The starting design was a 116-residue nanobody that sat against the helices and C-terminal tail of the bacterial large ribosomal subunit protein uL29, using all three CDR loops and part of its framework.

Target sequence: MKNYELREMDIAELKLQLQELNRTMFNLRYQKITNRLENNLRIRDVRREIARVNTIITEKTKSVERKA

Starting nanobody: EVQLVESGGGQVETGGSLRLSCQASGSDFYKLIMAWFRQRPGKEREFVATIIVVDGLTTYGSSVKGRFTISRDNAKSTVYLQMNSLKPEDTAVYYCYAKRGRSDSWGQGTQVTVSS

Modelled complex:
């Protein structure tokens, strides 16, 4: 998902997205440990998406702090 | 549009405690980021504390950390600011703030006065 699409989401939607991504990461790590992971790039891609979502959550929180 | 009603302000002696309340209406409470700001006499408005309502994650301004606690009550659509160990420097008008997406709203403010 692109950053501009993430920025349009409510904070509650972003938190749900993060929860789903963390679940996906857990499953991918389990597949890797059991030698069932066919595409190791999936772990990198999901990690990057988690980072993007966390960045947007931080942006929204910081924008509130700077509202004064 | 979110409407905010503050209450709980008043006068208290140094070292005392007060609890401010801010009731939100007109939007789904869990979707809000809510915050408290204050404006001290002759100063610009400053950030006090924020809470992400959906999961309760909080952040505090450095001058109030350890003394103030922001919290929520989902059943009452209300956010609280518990203010402990109050100092004369905490004397200000305290404002409730809410953000949903790109929209924001302010309360009208409640006066807190801390006497020596």
């Amino acid at each position: 998902m692109k950053n501009y699409e993430l920025r349009e989401m409510d904070i509650a939607e972003l938190k749900l997205q993060l929860q789903e991504l963390n679940r996906t990461m857990f499953n991918l790590r389990y597949q890797k440990i059991t030698n069932r992971l066919e595409n190791n790039l999936r772990i990198r891609d999901v990690r990057r998406e988690i980072a993007r979502v966390n960045t947007i959550i931080t942006e929204k929180t910081k924008s509130v702090e700077r509202k004064a | 549009e979110v409407q905010l009603v503050e209450s709980g302000g008043g006068q208290v002696e140094t070292g005392g405690s007060l609890r401010l309340s801010c009731q939100a209406s007109g939007s789904d409470f869990y979707k809000l980021i809510m915050a408290w700001f204050r404006q001290r006499p002759g100063k610009e408005r400053e950030f006090v504390a924020t809470i992400i309502v959906v999961d309760g994650l909080t952040t505090y301004g450095s001058s109030v950390k350890g003394r103030f606690t922001i919290s929520r009550d989902n059943a009452k659509s209300t956010v609280y600011l518990q203010m402990n160990s109050l100092k004369p420097e905490d004397t200000a008008v305290y404002y409730c703030y809410a953000k949903r997406g790109r929209s924001d709203s302010w309360g009208q403010g409640t006066q807190v006065t801390v006497s020596s």

Residues are numbered sequentially along each chain, not by an antibody scheme. All structures, and every gain or loss described here, were estimated by computation rather than measured.

At the center, binder I33 lay against target I11, K60 and V64, while binder Y30, I52 and V54 together covered target I11, A12 and K15. Binder F37, F47, Y97, K99 and W106 met the target's end, between V64 and A68. Salt bridges joined binder D55 and D104 to target K15 and K67, and binder R100 and R102 to target D10 and E8, respectively. This design was the first parent sequence, meaning the best so far, from which each variant was made and against which it was judged.

The first variant, D55N with L57F in CDR2, ranked far lower. Asparagine removed the charge that had paired with target K15, and phenylalanine added a ring where leucine had only grazed that lysine. The variant could not be placed reliably on the target, so the lost salt bridge was only a plausible cause.

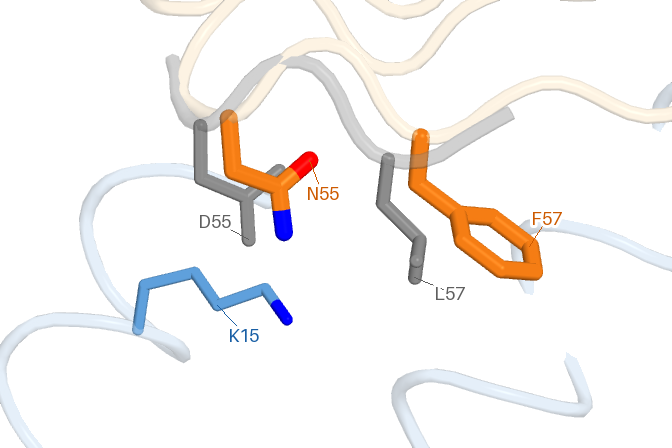
Binder changes D55N and L57F beside target K15, with old side chains gray, new ones orange and target residues blue. Each close-up shows one of several predicted models, with close polar atoms joined by dashes; the text counts only contacts that most of the models share.

A35Y in CDR1 and D104W in CDR3 were, as a pair, strongly disfavored by the calculation. The small alanine had just reached target V64, and the aspartate had paired with target K67. No dependable binding arrangement emerged, perhaps because of crowding, the missing charge or both.

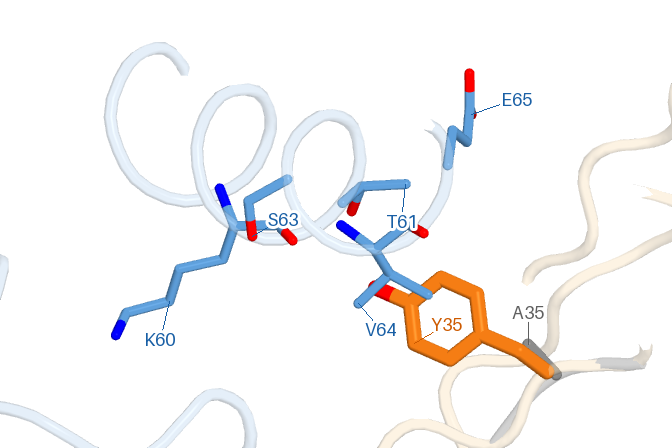
A35Y laid onto the parent's pose, near target K60, T61, V64 and E65.

For K31W in CDR1 with Y97N in CDR3, the predicted effect was strongly negative. Binder K31 had skimmed target D10, I11 and A12, while the Y97 ring had rested against target V64 and K67. The variant gave up both a positive charge near an acid and a broad packing surface, and its position on the target was uncertain.

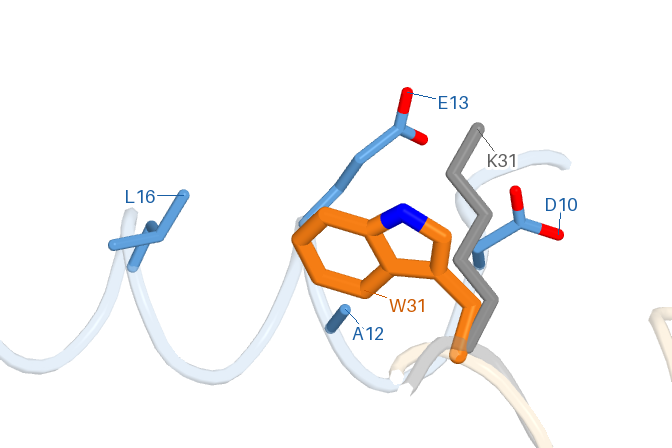
K31W laid onto the parent's pose, with target D10, A12, E13 and L16.

Combining K31R and I33P made the nanobody much less likely to bind, by the model. Arginine preserved the charge near target D10, but proline replaced the side chain that had spanned target I11, K60 and V64. Proline also restricts the backbone, which made it the likelier culprit, although no trustworthy complex was available to check this.

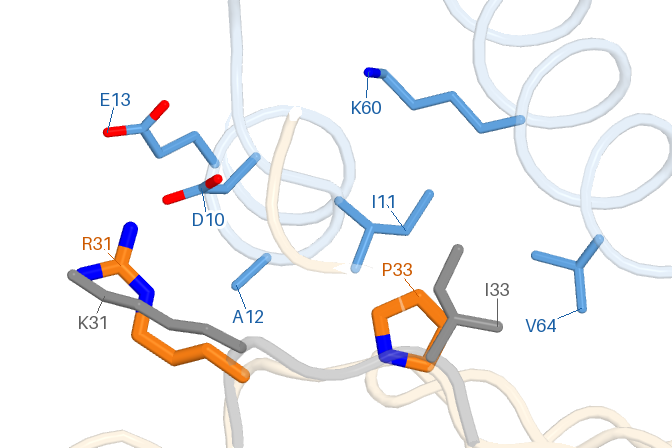
I33P and K31R laid onto the parent's pose, among target D10, I11, E13, K60 and V64.

A variant carrying I33S, T59S and Y97Q ranked far below the parent sequence. Binder T59 had made only glancing contact with target E65, whereas binder I33 and Y97 had both covered target V64. Making those two polar probably weakened the hydrophobic center, but the new contacts could not be established.

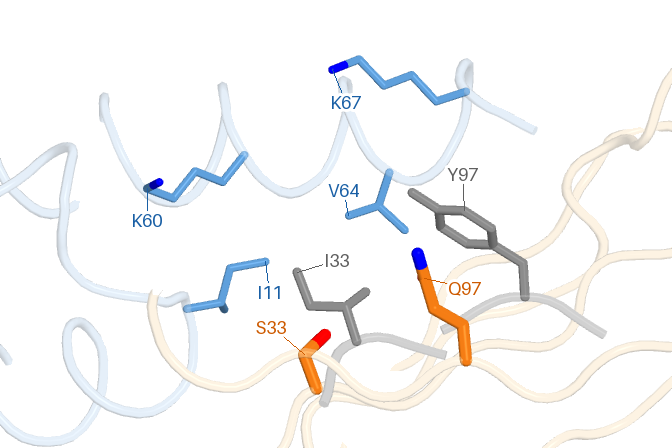
I33S and Y97Q with target I11, K60, V64 and K67.

T50N in CDR2, together with Y97W, was expected to hurt greatly. Both original residues had touched target V64, the threonine only lightly, and the variant had no well-defined placement. Tryptophan may have been too large for the space by target V64 and K67, or asparagine too polar beside the valine.

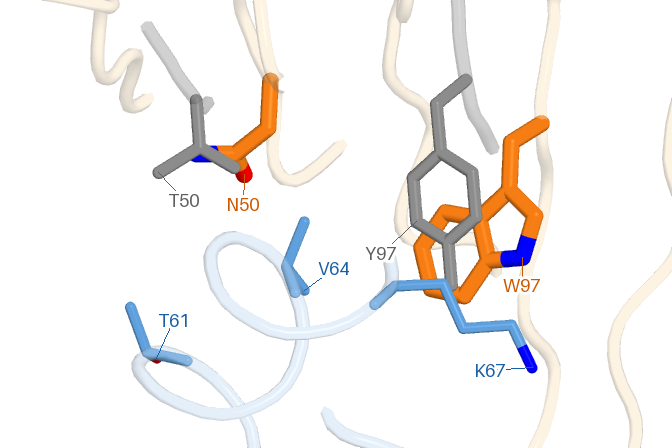
Y97W and T50N with target T61, V64 and K67.

V54W in CDR2, together with G101H in CDR3, ranked higher. Tryptophan kept the valine's contacts with target A12 and K15 and extended to L16, as suits a broad ring on a nonpolar stretch of helix. Where glycine had scarcely met target D10, histidine lay against target E8 and M9 and hydrogen-bonded to the E8 backbone. Either gain could have mattered, and both changes entered the parent sequence.

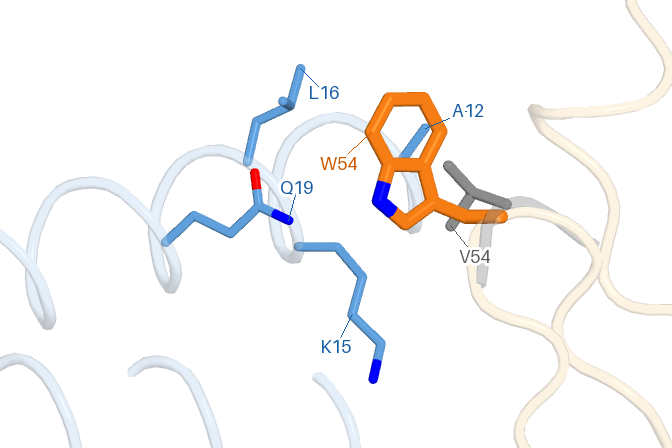
V54W beside target A12, K15, L16 and Q19.

The predicted effect of I33D with H101L was large and negative. Aspartate put a charge where isoleucine had met the nonpolar target residues I11 and V64, and the leucine side chain could not reproduce histidine's hydrogen bond to target E8. Burying a charge was a likely cost, though the calculation settled on no reliable complex.

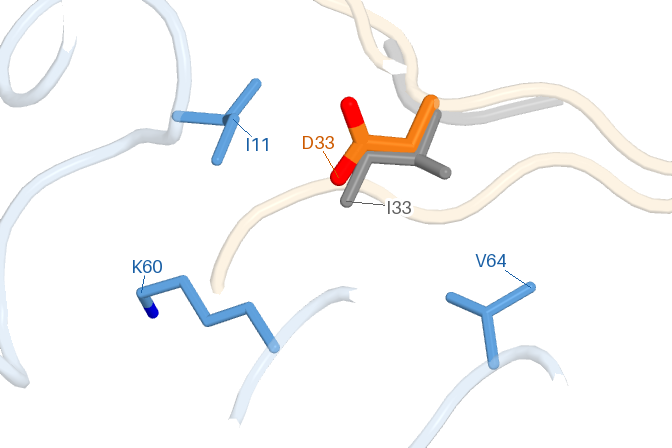
I33D laid onto the parent's pose, facing target I11, K60 and V64.

With I33V, L57N and Y97A, the design was much less likely to bind, by the model. Valine shortened the side chain facing target I11, K60 and V64, alanine removed the ring beside target V64 and K67, and asparagine replaced a leucine at the edge of target K15. The binding mode became uncertain, possibly because too little side chain remained to fill the center.

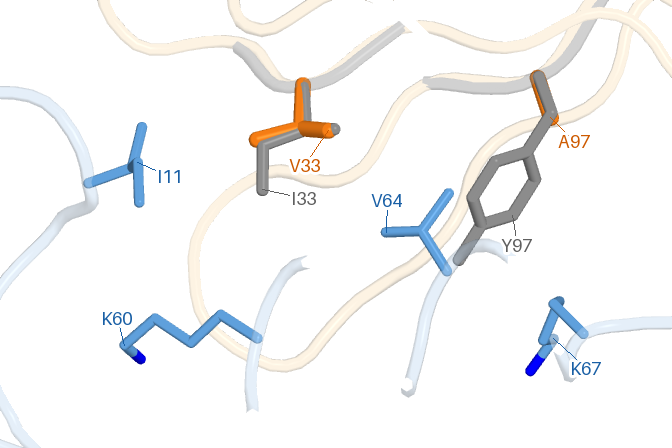
I33V and Y97A laid onto the parent's pose, with target I11, K60, V64 and K67.

A35F paired with D104Q ranked far lower. Like the earlier pair at these positions, it introduced a ring near target V64, removed the acid that had bridged to target K67, and yielded no credible placement. Crowding and charge loss again could not be separated.

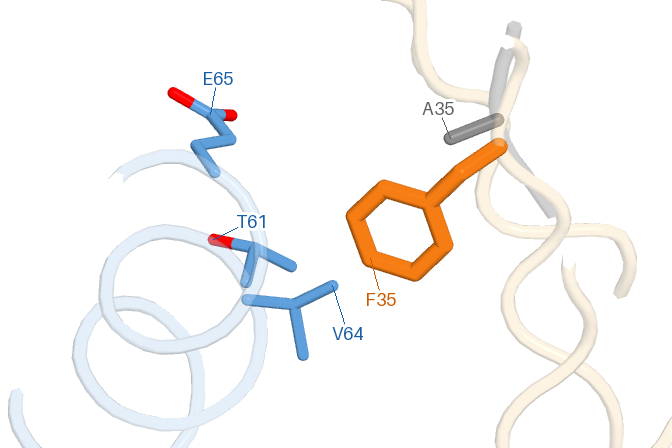
A35F near target T61, V64 and E65.

The combination of Y30M and D104R was heavily disfavored by the calculation. A flexible methionine replaced the ring on target A12, and the partner of target K67 turned from negative to positive. Repulsion was a reasonable explanation, but the complex was too uncertain to show it.

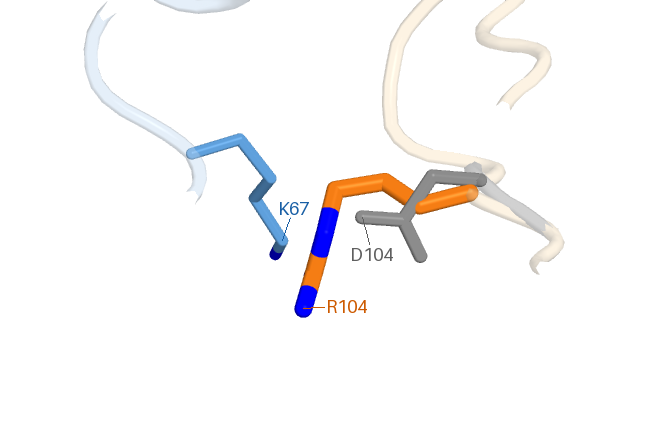
D104R laid onto the parent's pose, beside target K67.

For W54F with K99E, the predicted effect was positive. Phenylalanine covered target A12, K15 and L16 as tryptophan had, and glutamate kept lysine's contact with target V64. Elsewhere, binder F37, R45 and H101 gained contacts with target E65, A68 and D10, respectively, while binder R100 lost its salt bridge to target D10. Contacts at the changed positions did not explain the gain. Both changes were carried forward.

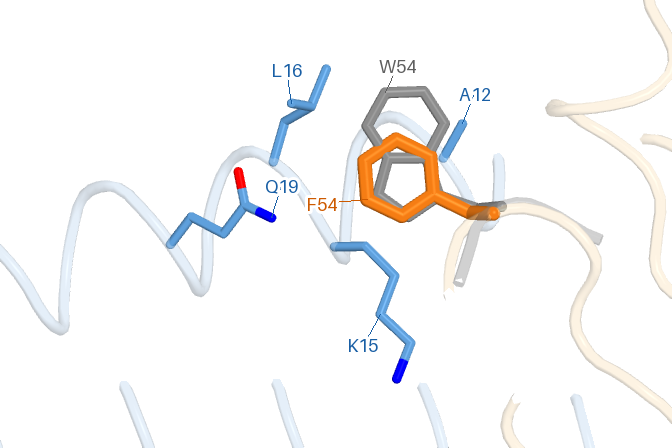
W54F beside target A12, K15, L16 and Q19.

Y97T and D104N together were expected to hurt. Threonine made no lasting contact where tyrosine had covered target V64 and K67, and asparagine only brushed that lysine in place of a salt bridge. Target D10 regained binder R100 but lost binder H101. The looser hold on the target's tail probably accounted for the decline.

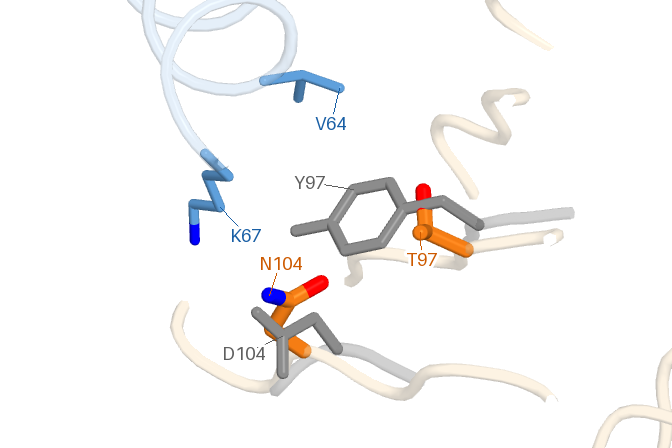
Y97T and D104N with target V64 and K67.

The variant with L32F and I52L ranked lower. Binder position 32 lost its faint contact with target I11, and leucine at 52 kept target I11 but no longer reached K15. Since leucine and isoleucine differ only in branching, shape may have mattered here. Other contacts also shifted, including a lost one between binder F37 and target E65 and a new hydrogen bond from binder H101 to target E8.

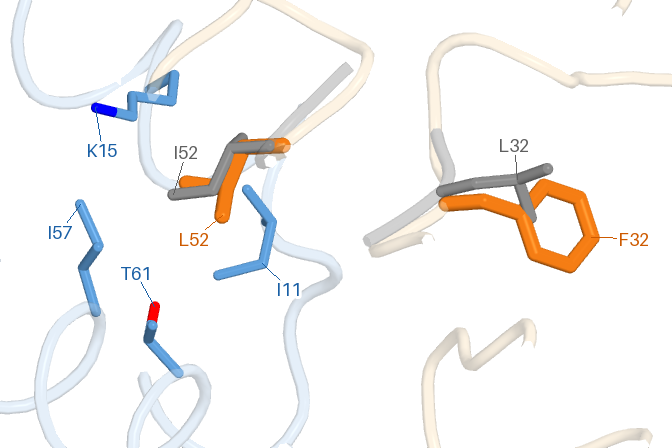
I52L and L32F with target I11, K15, I57 and T61.

L57S, Y97N and R102D were jointly disfavored by the calculation. Serine remained marginal to target K15. Asparagine touched and hydrogen-bonded to target K67 but gave up V64, and aspartate lost arginine's salt bridge to target E8, as expected for like charges. Binder F37, R45 and E99 also lost contacts near the target's tail, which gains around target M9 and D10 apparently did not offset.

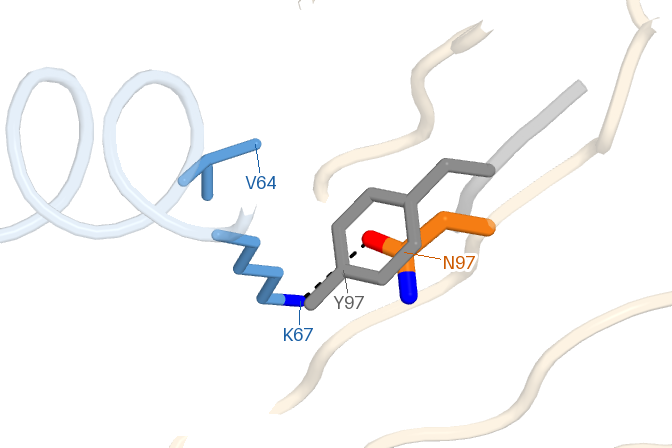
Y97N beside target V64 and K67.

K31R, Y97F and H101V together made the design more likely to bind, by the model. Unlike the loosely engaged lysine, arginine lay against target D10 and A12 and formed salt bridges with D10 and E13. Phenylalanine retained target V64 and K67, suggesting that the tyrosine hydroxyl was dispensable. Valine kept contact with target E8 and D10 without histidine's backbone hydrogen bond, and binder R100 again bridged to target D10. The added charge pairing was a plausible source of the gain, though no change was isolated. All three joined the parent sequence.

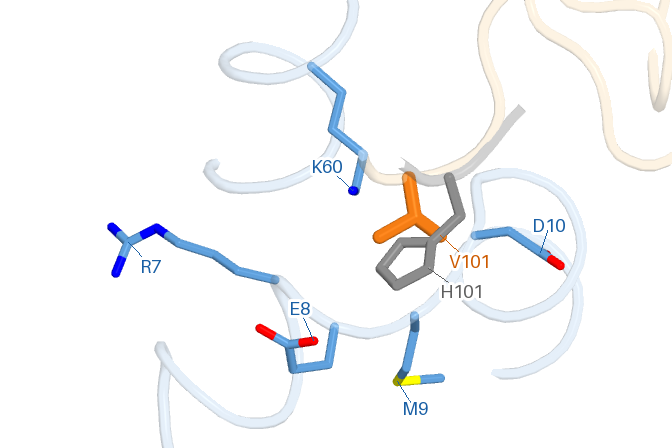
H101V among target R7, E8, M9, D10 and K60.

T50H with R100Y had a negative predicted effect. Histidine reached target T61, V64 and E65 and hydrogen-bonded to E65, engaging more than threonine had. However, tyrosine traded the salt bridge with target D10 for simple packing, binder R31 lost target A12, and binder I33 lost target K60. The new contacts seemingly did not repay those losses.

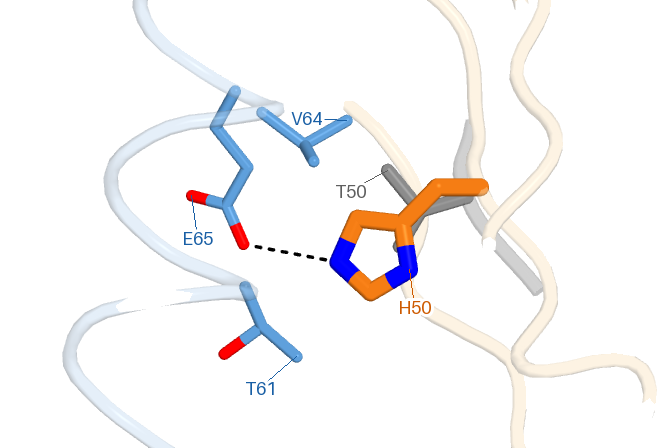
T50H beside target T61, V64 and E65.

I33A combined with I52W ranked far lower. Alanine kept only a trace of contact with target V64. Tryptophan held target I11 and T61, added a hydrogen bond to T61 and reached K60 and V64, but left K15. The nanobody shifted, separating binder R31 from target A12 and binder E99 from target V64. A large neighbor thus appeared unable to stand in for the central isoleucine.

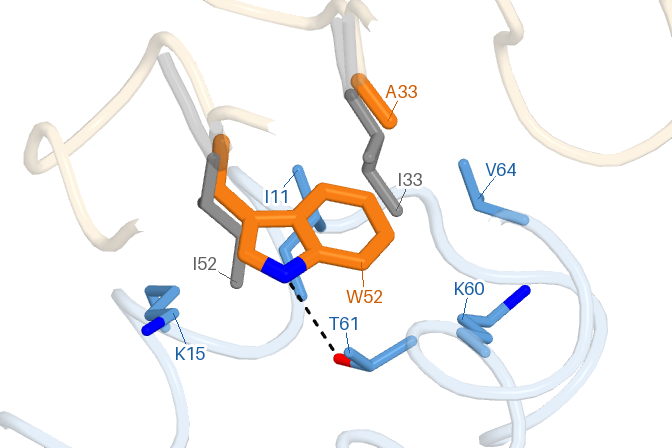
I52W and I33A with target I11, K15, K60, T61 and V64.

The best design overall carried K31R, V54F, Y97F, K99E and G101V relative to the start. It ranked far higher than the starting nanobody, and its interface was predicted with confidence.

Final nanobody: EVQLVESGGGQVETGGSLRLSCQASGSDFYRLIMAWFRQRPGKEREFVATIIVFDGLTTYGSSVKGRFTISRDNAKSTVYLQMNSLKPEDTAVYYCFAERVRSDSWGQGTQVTVSS

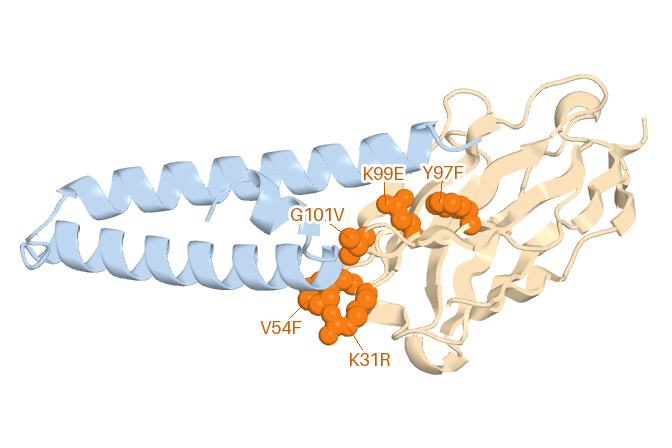
The whole final complex, with the target pale blue, the binder pale orange and side chains that differ from the start as orange spheres.

Against this target, the predictions favored a closely fitted hydrophobic center: isoleucines at binder positions 33 and 52 around target I11, and phenylalanine or tyrosine at 97 against target V64 and K67. An aromatic ring at binder position 54 extended the coverage to target L16. Binder Y30 covered target A12, and framework residues F37, R45, F47 and W106 held the target's end. Around this center, the favored designs matched charges, with binder arginines at 31, 100 and 102 facing target E8, D10 and E13, and binder aspartates at 55 and 104 facing target K15 and K67. Histidine or valine at binder position 101 supplied further contact with target E8.

Because every variant combined changes, the lessons for single positions remained inferences. The calculation disfavored variants that replaced binder I33 or I52, put a small, polar or oversized side chain at 97, placed a ring at 35, replaced T50, or removed or reversed a salt-bridging charge. It favored keeping the snug center and its charge pairs while adding contact at the edges.